# Reading an antibody interface on barstar

The antibody Fv in this study covers a mostly helical face of barstar, the barnase inhibitor, here from Roseobacteraceae. That face offers small nonpolar side chains, a tryptophan, a few positive charges and many acidic groups. Every structure and binding effect described here is computed, not measured.

Target sequence: MKSLRIDVSDCKYVDDVYGRLLAILDAPEWHGHNLDALWDSITSDINGLLPPYCIEVVGYKDVPEPVSALLSRIKAVFEEAQKDENIRVQLRFG

Starting design: VH: EVQLEQSGAELMKPGASVKISCKATGYTFTGYIIEWIKQRPGHSLEWIGEIFPNDGKAYYNEKVKGKVTFTADASSNTAYMQLSSLTSEDSAVYYCARTSYRSSYWGQGTTLTVSS VL: DIELTQSPATLSVTPGDSVSLSCRASQSISDNLHWYQQKSHESPRLLIKYASTLMSGIPSRFSGSGSGTDFTLSINSVETEDFGVYFCQQAYEVPFTFGGGTKLDIK

In silico complex, binder last:
């Protein structure tokens, strides 16, 4: 299983988080900055990074609340893909 | 089928506390965020906050910090919202909702009336 | 907090008319806007997610458009079951604020 890390410690805005995540996923440039788009891309073969993989998020403890809340919702997207769609993708907080 | 069933209407006095429940059926409870929304009569909807039952992490609208506490009980598939130090401004219908980017499920609402 | 301004506050129409409801955000939210319908004594119902994606089971006479700060919900040929209040909500960042609503009334 591929293991990748994103450091969000200097993220100030929600778009900073999407930028980091979509870069590690090797997502198409047209990928939207929203959770619907994230669900679509991690449950299909449109990203350059394909399952199985695990993403470790570090540097999240002191980020602004909008960033922290988005990270929680991103975790929920990955939980749904793993548990409800049986797709081998994981996201965890290090 | 996904269902969110909320506890019944509450009539409360100022200064009291109340706990509203939201029982989830038809899906994996710990896999989805539960949101809480307030609607005062004749007013718009107000996002109060959310909880992820997976890890218990909650986020609150700044306007309700210190007033509201969310909890989730995975053994009973039930989310709770507790309101403290009730005032007439807390009289409203309160909804729980399960947000998914693909779908939206709402409880039936719980009417809270705070009267002196 | 991101403020959403809906206009008009009330819109009176006859069944068969076509209407457009406006929602304006105080900052760019990209396409992170949802439209809800609420009828009297009911929970809100999600009509459109992410500005333009029609939810399953919602009639095709409903459509959404816009990006950034200006968004529109359109209803082609209003039917009697469409009367109620329409709210927009931003899903860009917490707190996920709602607009003040547009009441769609029969003329």
């Amino acid at each position: 299983m591929k293991s990748l890390r994103i450091d969000v410690s200097d993220c100030k805005y929600v778009d900073d988080v999407y930028g980091r995540l979509l870069a590690i996923l090797d997502a198409p440039e047209w990928h939207g900055h929203n959770l619907d788009a994230l669900w679509d891309s991690i449950t299909s073969d449109i990203n350059g990074l394909l399952p199985p993989y695990c993403i470790e998020v570090v540097g999240y403890k002191d980020v602004p609340e909008p960033v922290s809340a988005l990270l929680s919702r991103i975790k929920a997207v990955f939980e749904e893909a793993q548990k409800d769609e049986n797709i081998r993708v994981q996201l965890r907080f290090g | 089928e996904v269902q969110l069933e909320q506890s019944g209407a509450e009539l409360m006095k100022p200064g009291a506390s109340v706990k509203i429940s939201c029982k989830a059926t038809g899906y994996t409870f710990t896999g989805y965020i539960i949101e809480w929304i307030k609607q005062r009569p004749g007013h718009s909807l107000e996002w109060i906050g959310e909880i992820f039952p997976n890890d218990g992490k909650a986020y609150y609208n700044e306007k309700v910090k210190g007033k509201v506490t969310f909890t989730a009980d995975a053994s009973s598939n039930t989310a709770y919202m507790q309101l403290s130090s009730l005032t007439s401004e807390d009289s409203a219908v309160y909804y729980c909702a399960r947000t998914s980017y693909r779908s939206s499920y709402w409880g039936q609402g719980t009417t809270l009336t705070v009267s002196s | 907090d991101i403020e959403l301004t809906q206009s008009p506050a009330t819109l009176s129409v006859t069944p068969g008319d076509s209407v457009s409801l406006s929602c304006r955000a105080s900052q760019s939210i990209s396409d992170n806007l949802h439209w809800y319908q609420q009828k009297s004594h009911e929970s809100p119902r999600l009509l459109i997610k992410y500005a333009s994606t029609l939810m399953s089971g919602i009639p095709s006479r409903f459509s959404g458009s816009g990006s950034g700060t200006d968004f529109t919900l359109s209803i082609n040929s209003v039917e009697t079951e469409d009367f109620g209040v329409y709210f927009c909500q931003q899903a860009y960042e917490v707190p996920f604020t709602f607009g003040g609503g547009t009441k769609l009334d029969i003329k």

Numbering runs sequentially along each chain. Binder residues are always marked heavy or light, and unmarked residues belong to barstar. Each variant is built on and compared with the baseline, the best design so far.

## The helix from E65 to E80

Problem: Heavy Y59, in CDR-H2, lies against E65, S68, A69 and S72 and hydrogen-bonds to S68. Light N32, in CDR-L1, bonds to the H33 backbone. Up, down or flat: how does heavy Y59D/light N32Q affect predicted binding?

Solution: Sharply down. No reliable pose emerges. Aspartate plausibly sacrifices the ring's packing and brings negative charge near E65, though either mutation could be responsible.

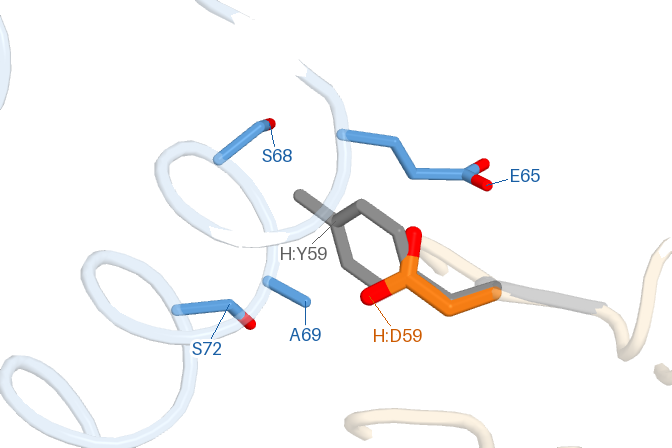
Heavy Y59D is laid onto the baseline pose near E65, S68, A69 and S72, with the old side chain gray, the new orange and target residues blue. Throughout, dashed lines are the polar contacts of just the one model drawn; the description keeps to bonds found in a majority of the models.

Problem: Heavy G31, in CDR-H1, grazes A76 and E79, while light V94, in CDR-L3, rests on E65 and A69. Is heavy G31S/light V94I a better, worse or equivalent predicted binder?

Solution: Better, and both mutations enter the baseline. Isoleucine also reaches P66, while serine adds a faint touch on K83. Fuller nonpolar packing is a likely reason, but the pair shares the credit.

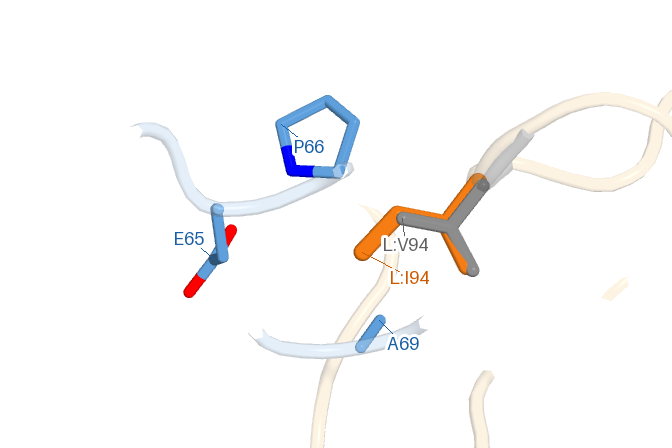
Light V94I is shown with E65, P66 and A69.

## The W39 patch and the K75 edge

Problem: Heavy N54, in CDR-H2, hydrogen-bonds to K75. Heavy Y101, in CDR-H3, covers L35, D36, W39 and V77. Where does heavy N54D/Y101P stand in predicted binding?

Solution: Behind the baseline. Proline keeps those contacts, and heavy R102 gains a salt bridge to E85. Aspartate pairs with K75 but sits near acidic E79, and heavy D55 loses its own K75 bridge, possibly a poor trade.

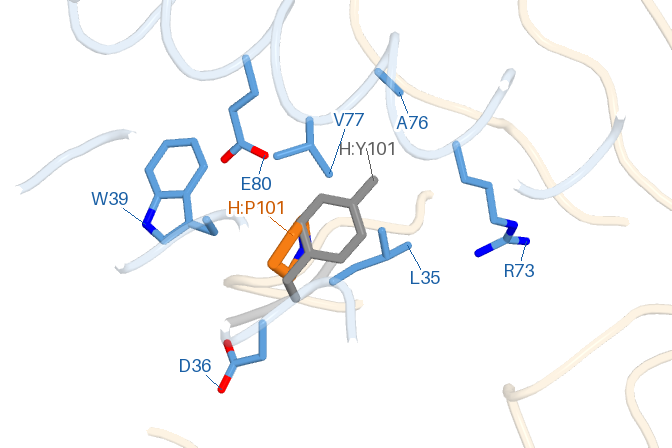
Heavy Y101P is shown among L35, D36, W39 and V77.

Problem: Heavy Y101 covers that same patch, while its loop neighbor heavy S104 has no lasting target contact. Which way does heavy Y101P/S104A shift predicted affinity?

Solution: Steeply downward, with no dependable pose. Restricting the backbone while removing a hydroxyl may disturb the shape of CDR-H3.

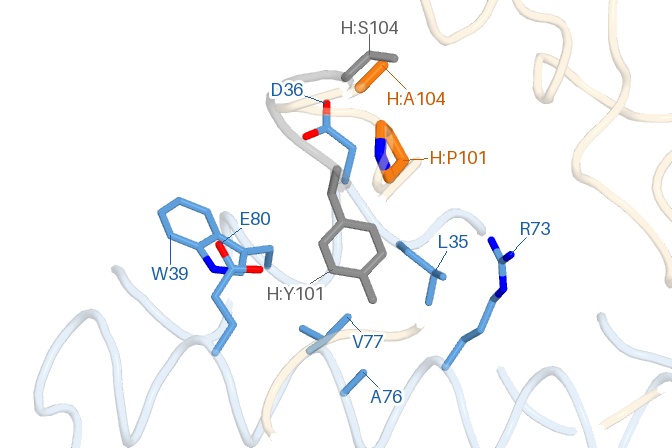
Heavy Y101P/S104A is laid onto the baseline pose near L35, W39 and V77.

Problem: Heavy N54 bonds to K75, and heavy A58, also in CDR-H2, makes no steady contact. Going by predicted binding, would we regret ordering heavy N54D/A58T?

Solution: Not really; it is about level, and the baseline stays. Aspartate again lies near E79, and heavy D55 loses K75. Heavy F52 shifts from K75 and A76 to S72, which also gains a hydrogen bond from heavy Y59, perhaps compensating.

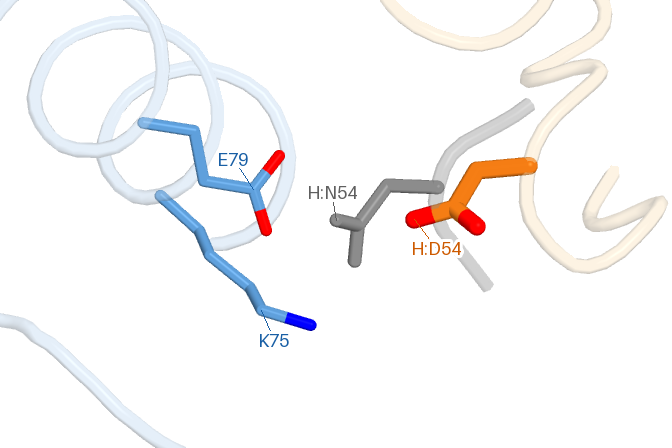
Heavy N54D is shown with K75 and E79.

Problem: Recall that heavy N54 holds K75 and heavy S104 has no steady target partner. Does heavy N54D/S104A send predicted binding up, down or nowhere?

Solution: Far down. The contacts explain little, since aspartate's closeness to E79 and the lost heavy D55 bridge also appear in the preceding, level variant. Suspicion falls on heavy S104A, now present in two large losses; the serine may support its loop.

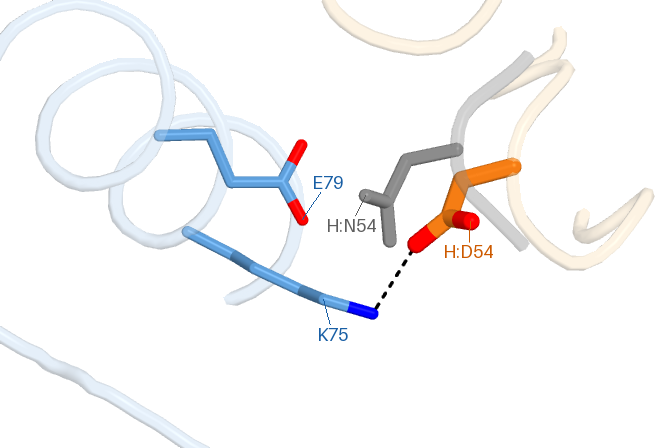
Heavy N54D appears beside K75 and E79.

## Across the face, from D36 to K75

Problem: Heavy Y59 spans S68, A69 and S72, and framework residue light K49 forms a salt bridge with D36. Evaluate heavy Y59I/light K49N: better, worse or equivalent in predicted binding?

Solution: Much worse, and the complex cannot be placed with confidence. Isoleucine cannot reproduce tyrosine's hydrogen bonds to S68, and asparagine lacks lysine's charge and reach. Either loss could matter.

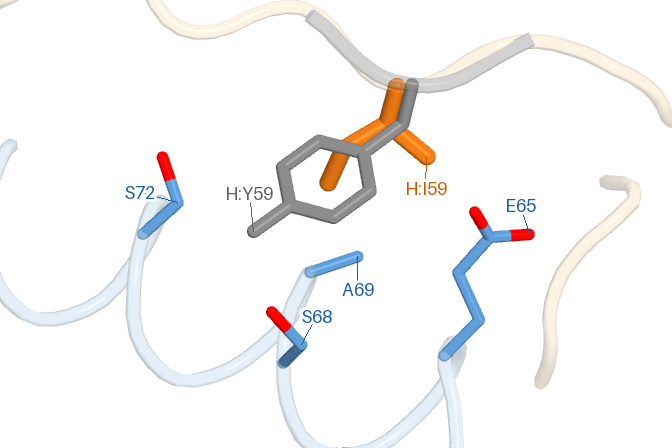
Heavy Y59I is laid onto the baseline pose near E65, S68, A69 and S72.

Problem: Heavy N54 bonds to K75, while light A91, in CDR-L3, has no regular target contact. Where does heavy N54D/light A91V stand in modelled binding?

Solution: Level with the baseline, which is retained. Valine finds no steady partner either. Aspartate bridges to K75, but repulsion from E79 may cancel the benefit.

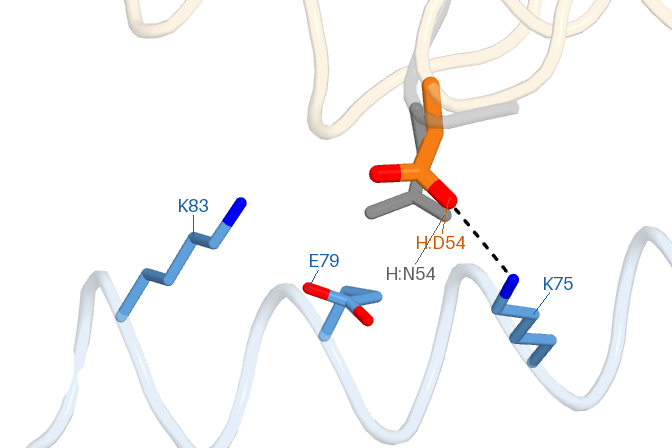
Heavy N54D is shown with K75, E79 and K83.

Problem: In CDR-L3, light I94 covers E65, P66 and A69, and light F96 leans on R73. In which direction does light I94L/F96S move expected affinity?

Solution: Strongly downward, leaving no trustworthy pose. Serine removes an aromatic face from beside the arginine, and leucine branches differently from isoleucine, so both may loosen the packing.

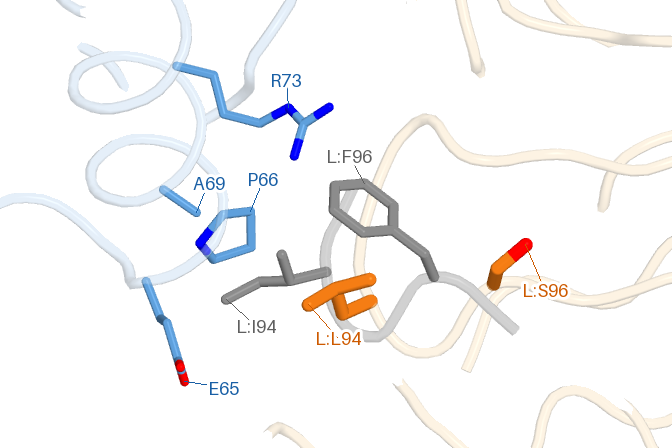
Light I94L/F96S is shown with E65, P66, A69 and R73.

Problem: Heavy N54 holds K75, and light I94 fits against E65, P66 and A69. Would the binding prediction make us regret heavy N54R/light I94L?

Solution: Probably; it is far worse, and the pose is uncertain. Arginine may repel K75. Light I94L also recurs in a large loss, though it is not isolated.

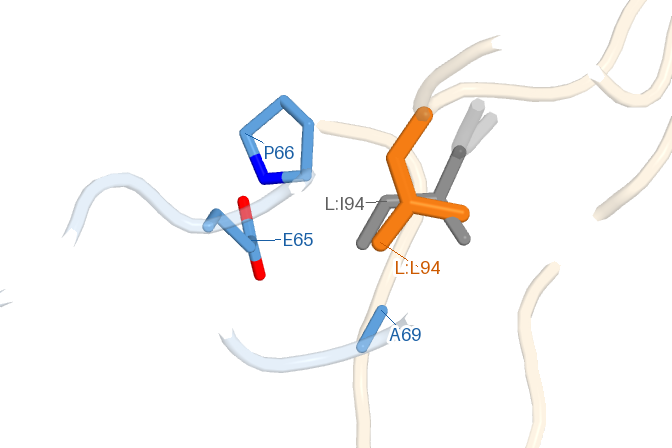
Light I94L is shown with E65, P66 and A69.

Problem: Heavy Y101 lies over L35, D36, W39 and V77, and light A91 lacks a steady contact. Up, down or flat for predicted binding with heavy Y101P/light A91V?

Solution: Up, and both join the baseline. Proline nestles against L35, W39 and V77, heavy R102 gains a bridge to E85, and light K49 now also presses against D36. Valine still makes no steady target contact. Neither mutation brings a gain in its earlier pairings, so perhaps valine helps seat the proline-bearing loop.

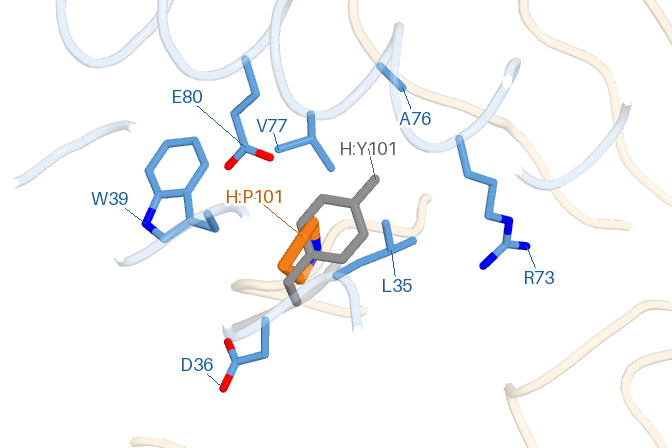
Heavy Y101P is shown with L35, D36, W39 and V77.

## The acidic rim

Problem: Heavy S31 brushes A76, E79, E80 and K83. Heavy Y59 covers E65, S68, A69 and S72. Is heavy S31D/Y59W predicted to be a better, worse or equivalent binder?

Solution: Worse. Aspartate sits against E79, like charge against like. Tryptophan keeps a bond to S68 but loses the backbone bond and the E65 contact, and heavy N54 releases K75. Repulsion and altered ring fit may both contribute.

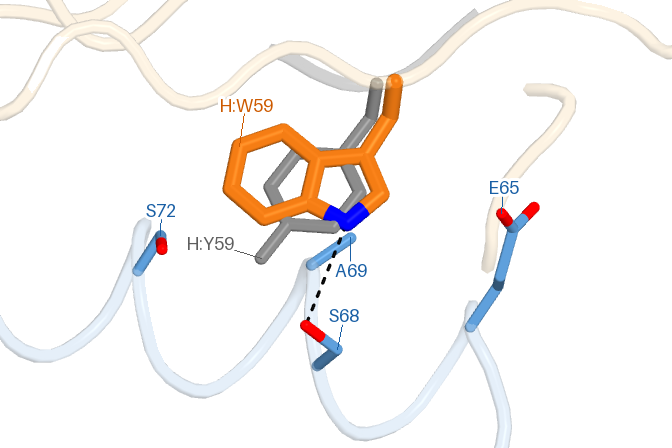
Heavy Y59W is shown with E65, S68, A69 and S72.

Problem: Heavy S31 skims the helix around E79. Heavy R102, in CDR-H3, lies against W39 and pairs with E80 and E85. Where does heavy S31K/R102S stand in predicted binding?

Solution: Far behind. Lysine touches E79 without forming a salt bridge, and serine manages only a hydrogen bond to E80. Losing arginine's charge and long packing surface is the likeliest cost.

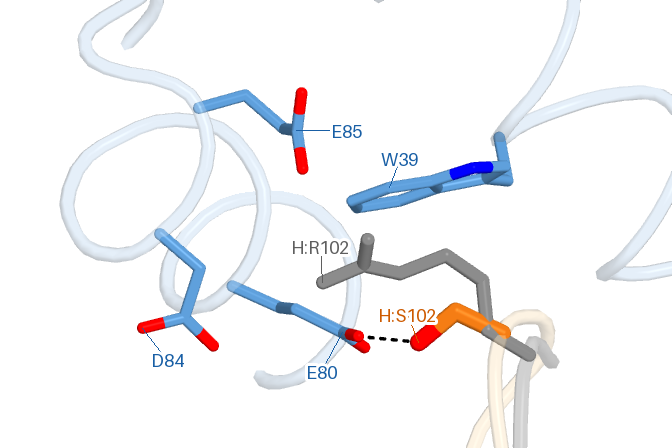
Heavy R102S is shown with W39, E80, D84 and E85.

Problem: Light K49 pairs with D36, and light I94 rests on E65, P66 and A69. Which way does light K49Q/I94T shift computed affinity?

Solution: Far downward. Both replacements only graze their partners, and heavy R102 loses its bridges to E80 and E85. Removing a charge and shrinking a nonpolar contact may unsettle the wider interface.

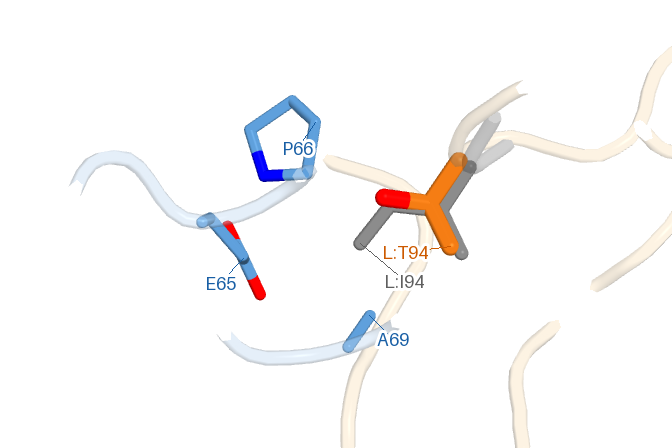
Light I94T is shown with E65, P66 and A69.

Problem: Heavy N54 bonds to K75, and light I94 reaches E65, P66 and A69. On predicted binding, is heavy N54T/light I94V an order to regret?

Solution: Probably; it is worse. Threonine loses the hydrogen bond, and valine loses P66. This fits the idea that isoleucine's extra carbon is useful, although the two effects are not separated.

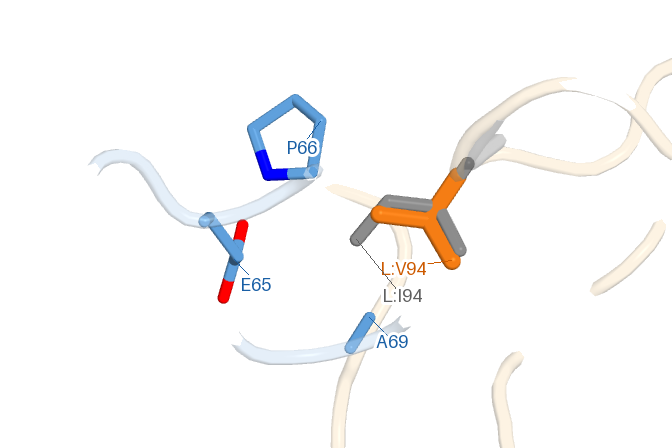
Light I94V is shown with E65, P66 and A69.

Problem: Heavy R102 engages W39, E80 and E85, while light D31, in CDR-L1, hydrogen-bonds to N34. Is predicted binding up, down or flat with heavy R102Y/light D31R?

Solution: Sharply down, with no convincing pose. Tyrosine cannot form arginine's salt bridges, and the light-chain charge reversal may break the N34 bond. Positive charge apparently needs to sit in a particular place.

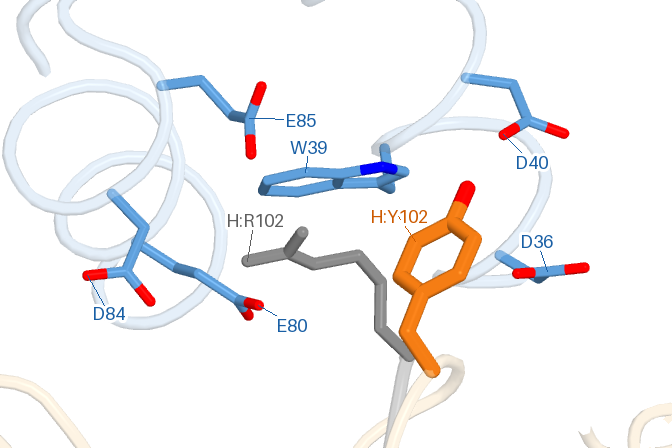
Heavy R102Y is laid onto the baseline pose near W39, E80 and E85.

## R73 and the surrounding patches

Problem: Heavy E50, in CDR-H2, forms a salt bridge with R73. Light Y92, in CDR-L3, touches V14 and hydrogen-bonds to D15. Is heavy E50W/light Y92L a better, worse or equivalent predicted binder?

Solution: Worse. Tryptophan lies against A69, S72 and R73, but R73 loses its bridges to both heavy E50 and heavy E35. Leucine keeps V14 and gives up D15. The added bulk seemingly cannot repay the lost polar interactions.

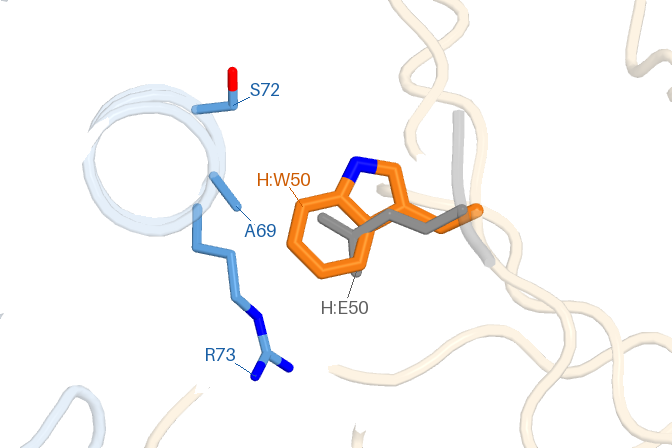
Heavy E50W is shown with A69, S72 and R73.

Problem: Heavy P101 meets L35, W39 and V77, and light I94 meets E65, P66 and A69. Where does heavy P101Y/light I94L stand in expected binding?

Solution: Far behind. Tyrosine adds contact with D36 and a hydrogen bond to E80, but leucine retains only A69, and heavy D55 loses K75. Leucine's branching probably fits poorly here, and undoing the proline may add to the cost.

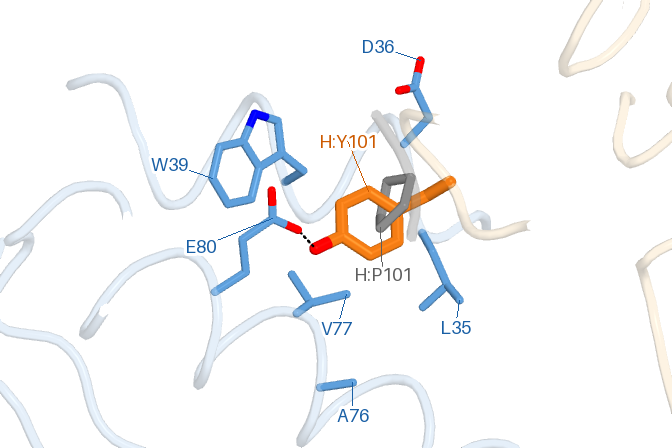
Heavy P101Y is shown with L35, D36, W39, V77 and E80.

## The whole interface

The best design carries heavy G31S/Y101P and light A91V/V94I. It is predicted to bind far better than the start, with a confidently modelled interface.

Final design: VH: EVQLEQSGAELMKPGASVKISCKATGYTFTSYIIEWIKQRPGHSLEWIGEIFPNDGKAYYNEKVKGKVTFTADASSNTAYMQLSSLTSEDSAVYYCARTSPRSSYWGQGTTLTVSS VL: DIELTQSPATLSVTPGDSVSLSCRASQSISDNLHWYQQKSHESPRLLIKYASTLMSGIPSRFSGSGSGTDFTLSINSVETEDFGVYFCQQVYEIPFTFGGGTKLDIK

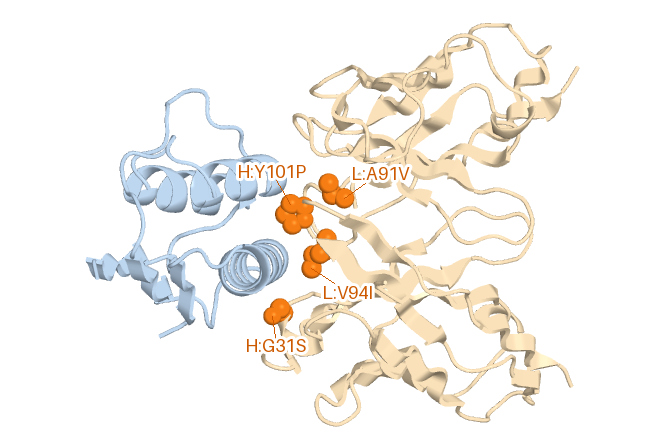
The final complex shows barstar in pale blue and the binder in pale orange, with side chains that differ from the start as orange spheres.

The predictions favor charges matched locally: heavy E35 and heavy E50 around R73, heavy D55 at K75, heavy R102 at E80 and E85, and light K49 at D36. Along the helix, they favor tyrosine at heavy 59 for packing and hydrogen bonding, isoleucine at light 94, and an aromatic ring at light 96. Small, neutral polar residues suit heavy 31 and heavy 54. Proline at heavy 101 suits the nonpolar W39 patch, though it comes out ahead only alongside light V91.

They disfavor removing those salt bridges, substituting leucine or threonine at light 94, and trading heavy S104 for alanine, while extra acid near E79 brings no gain. Because every variant changes two residues, these preferences are firmest where different pairings agree.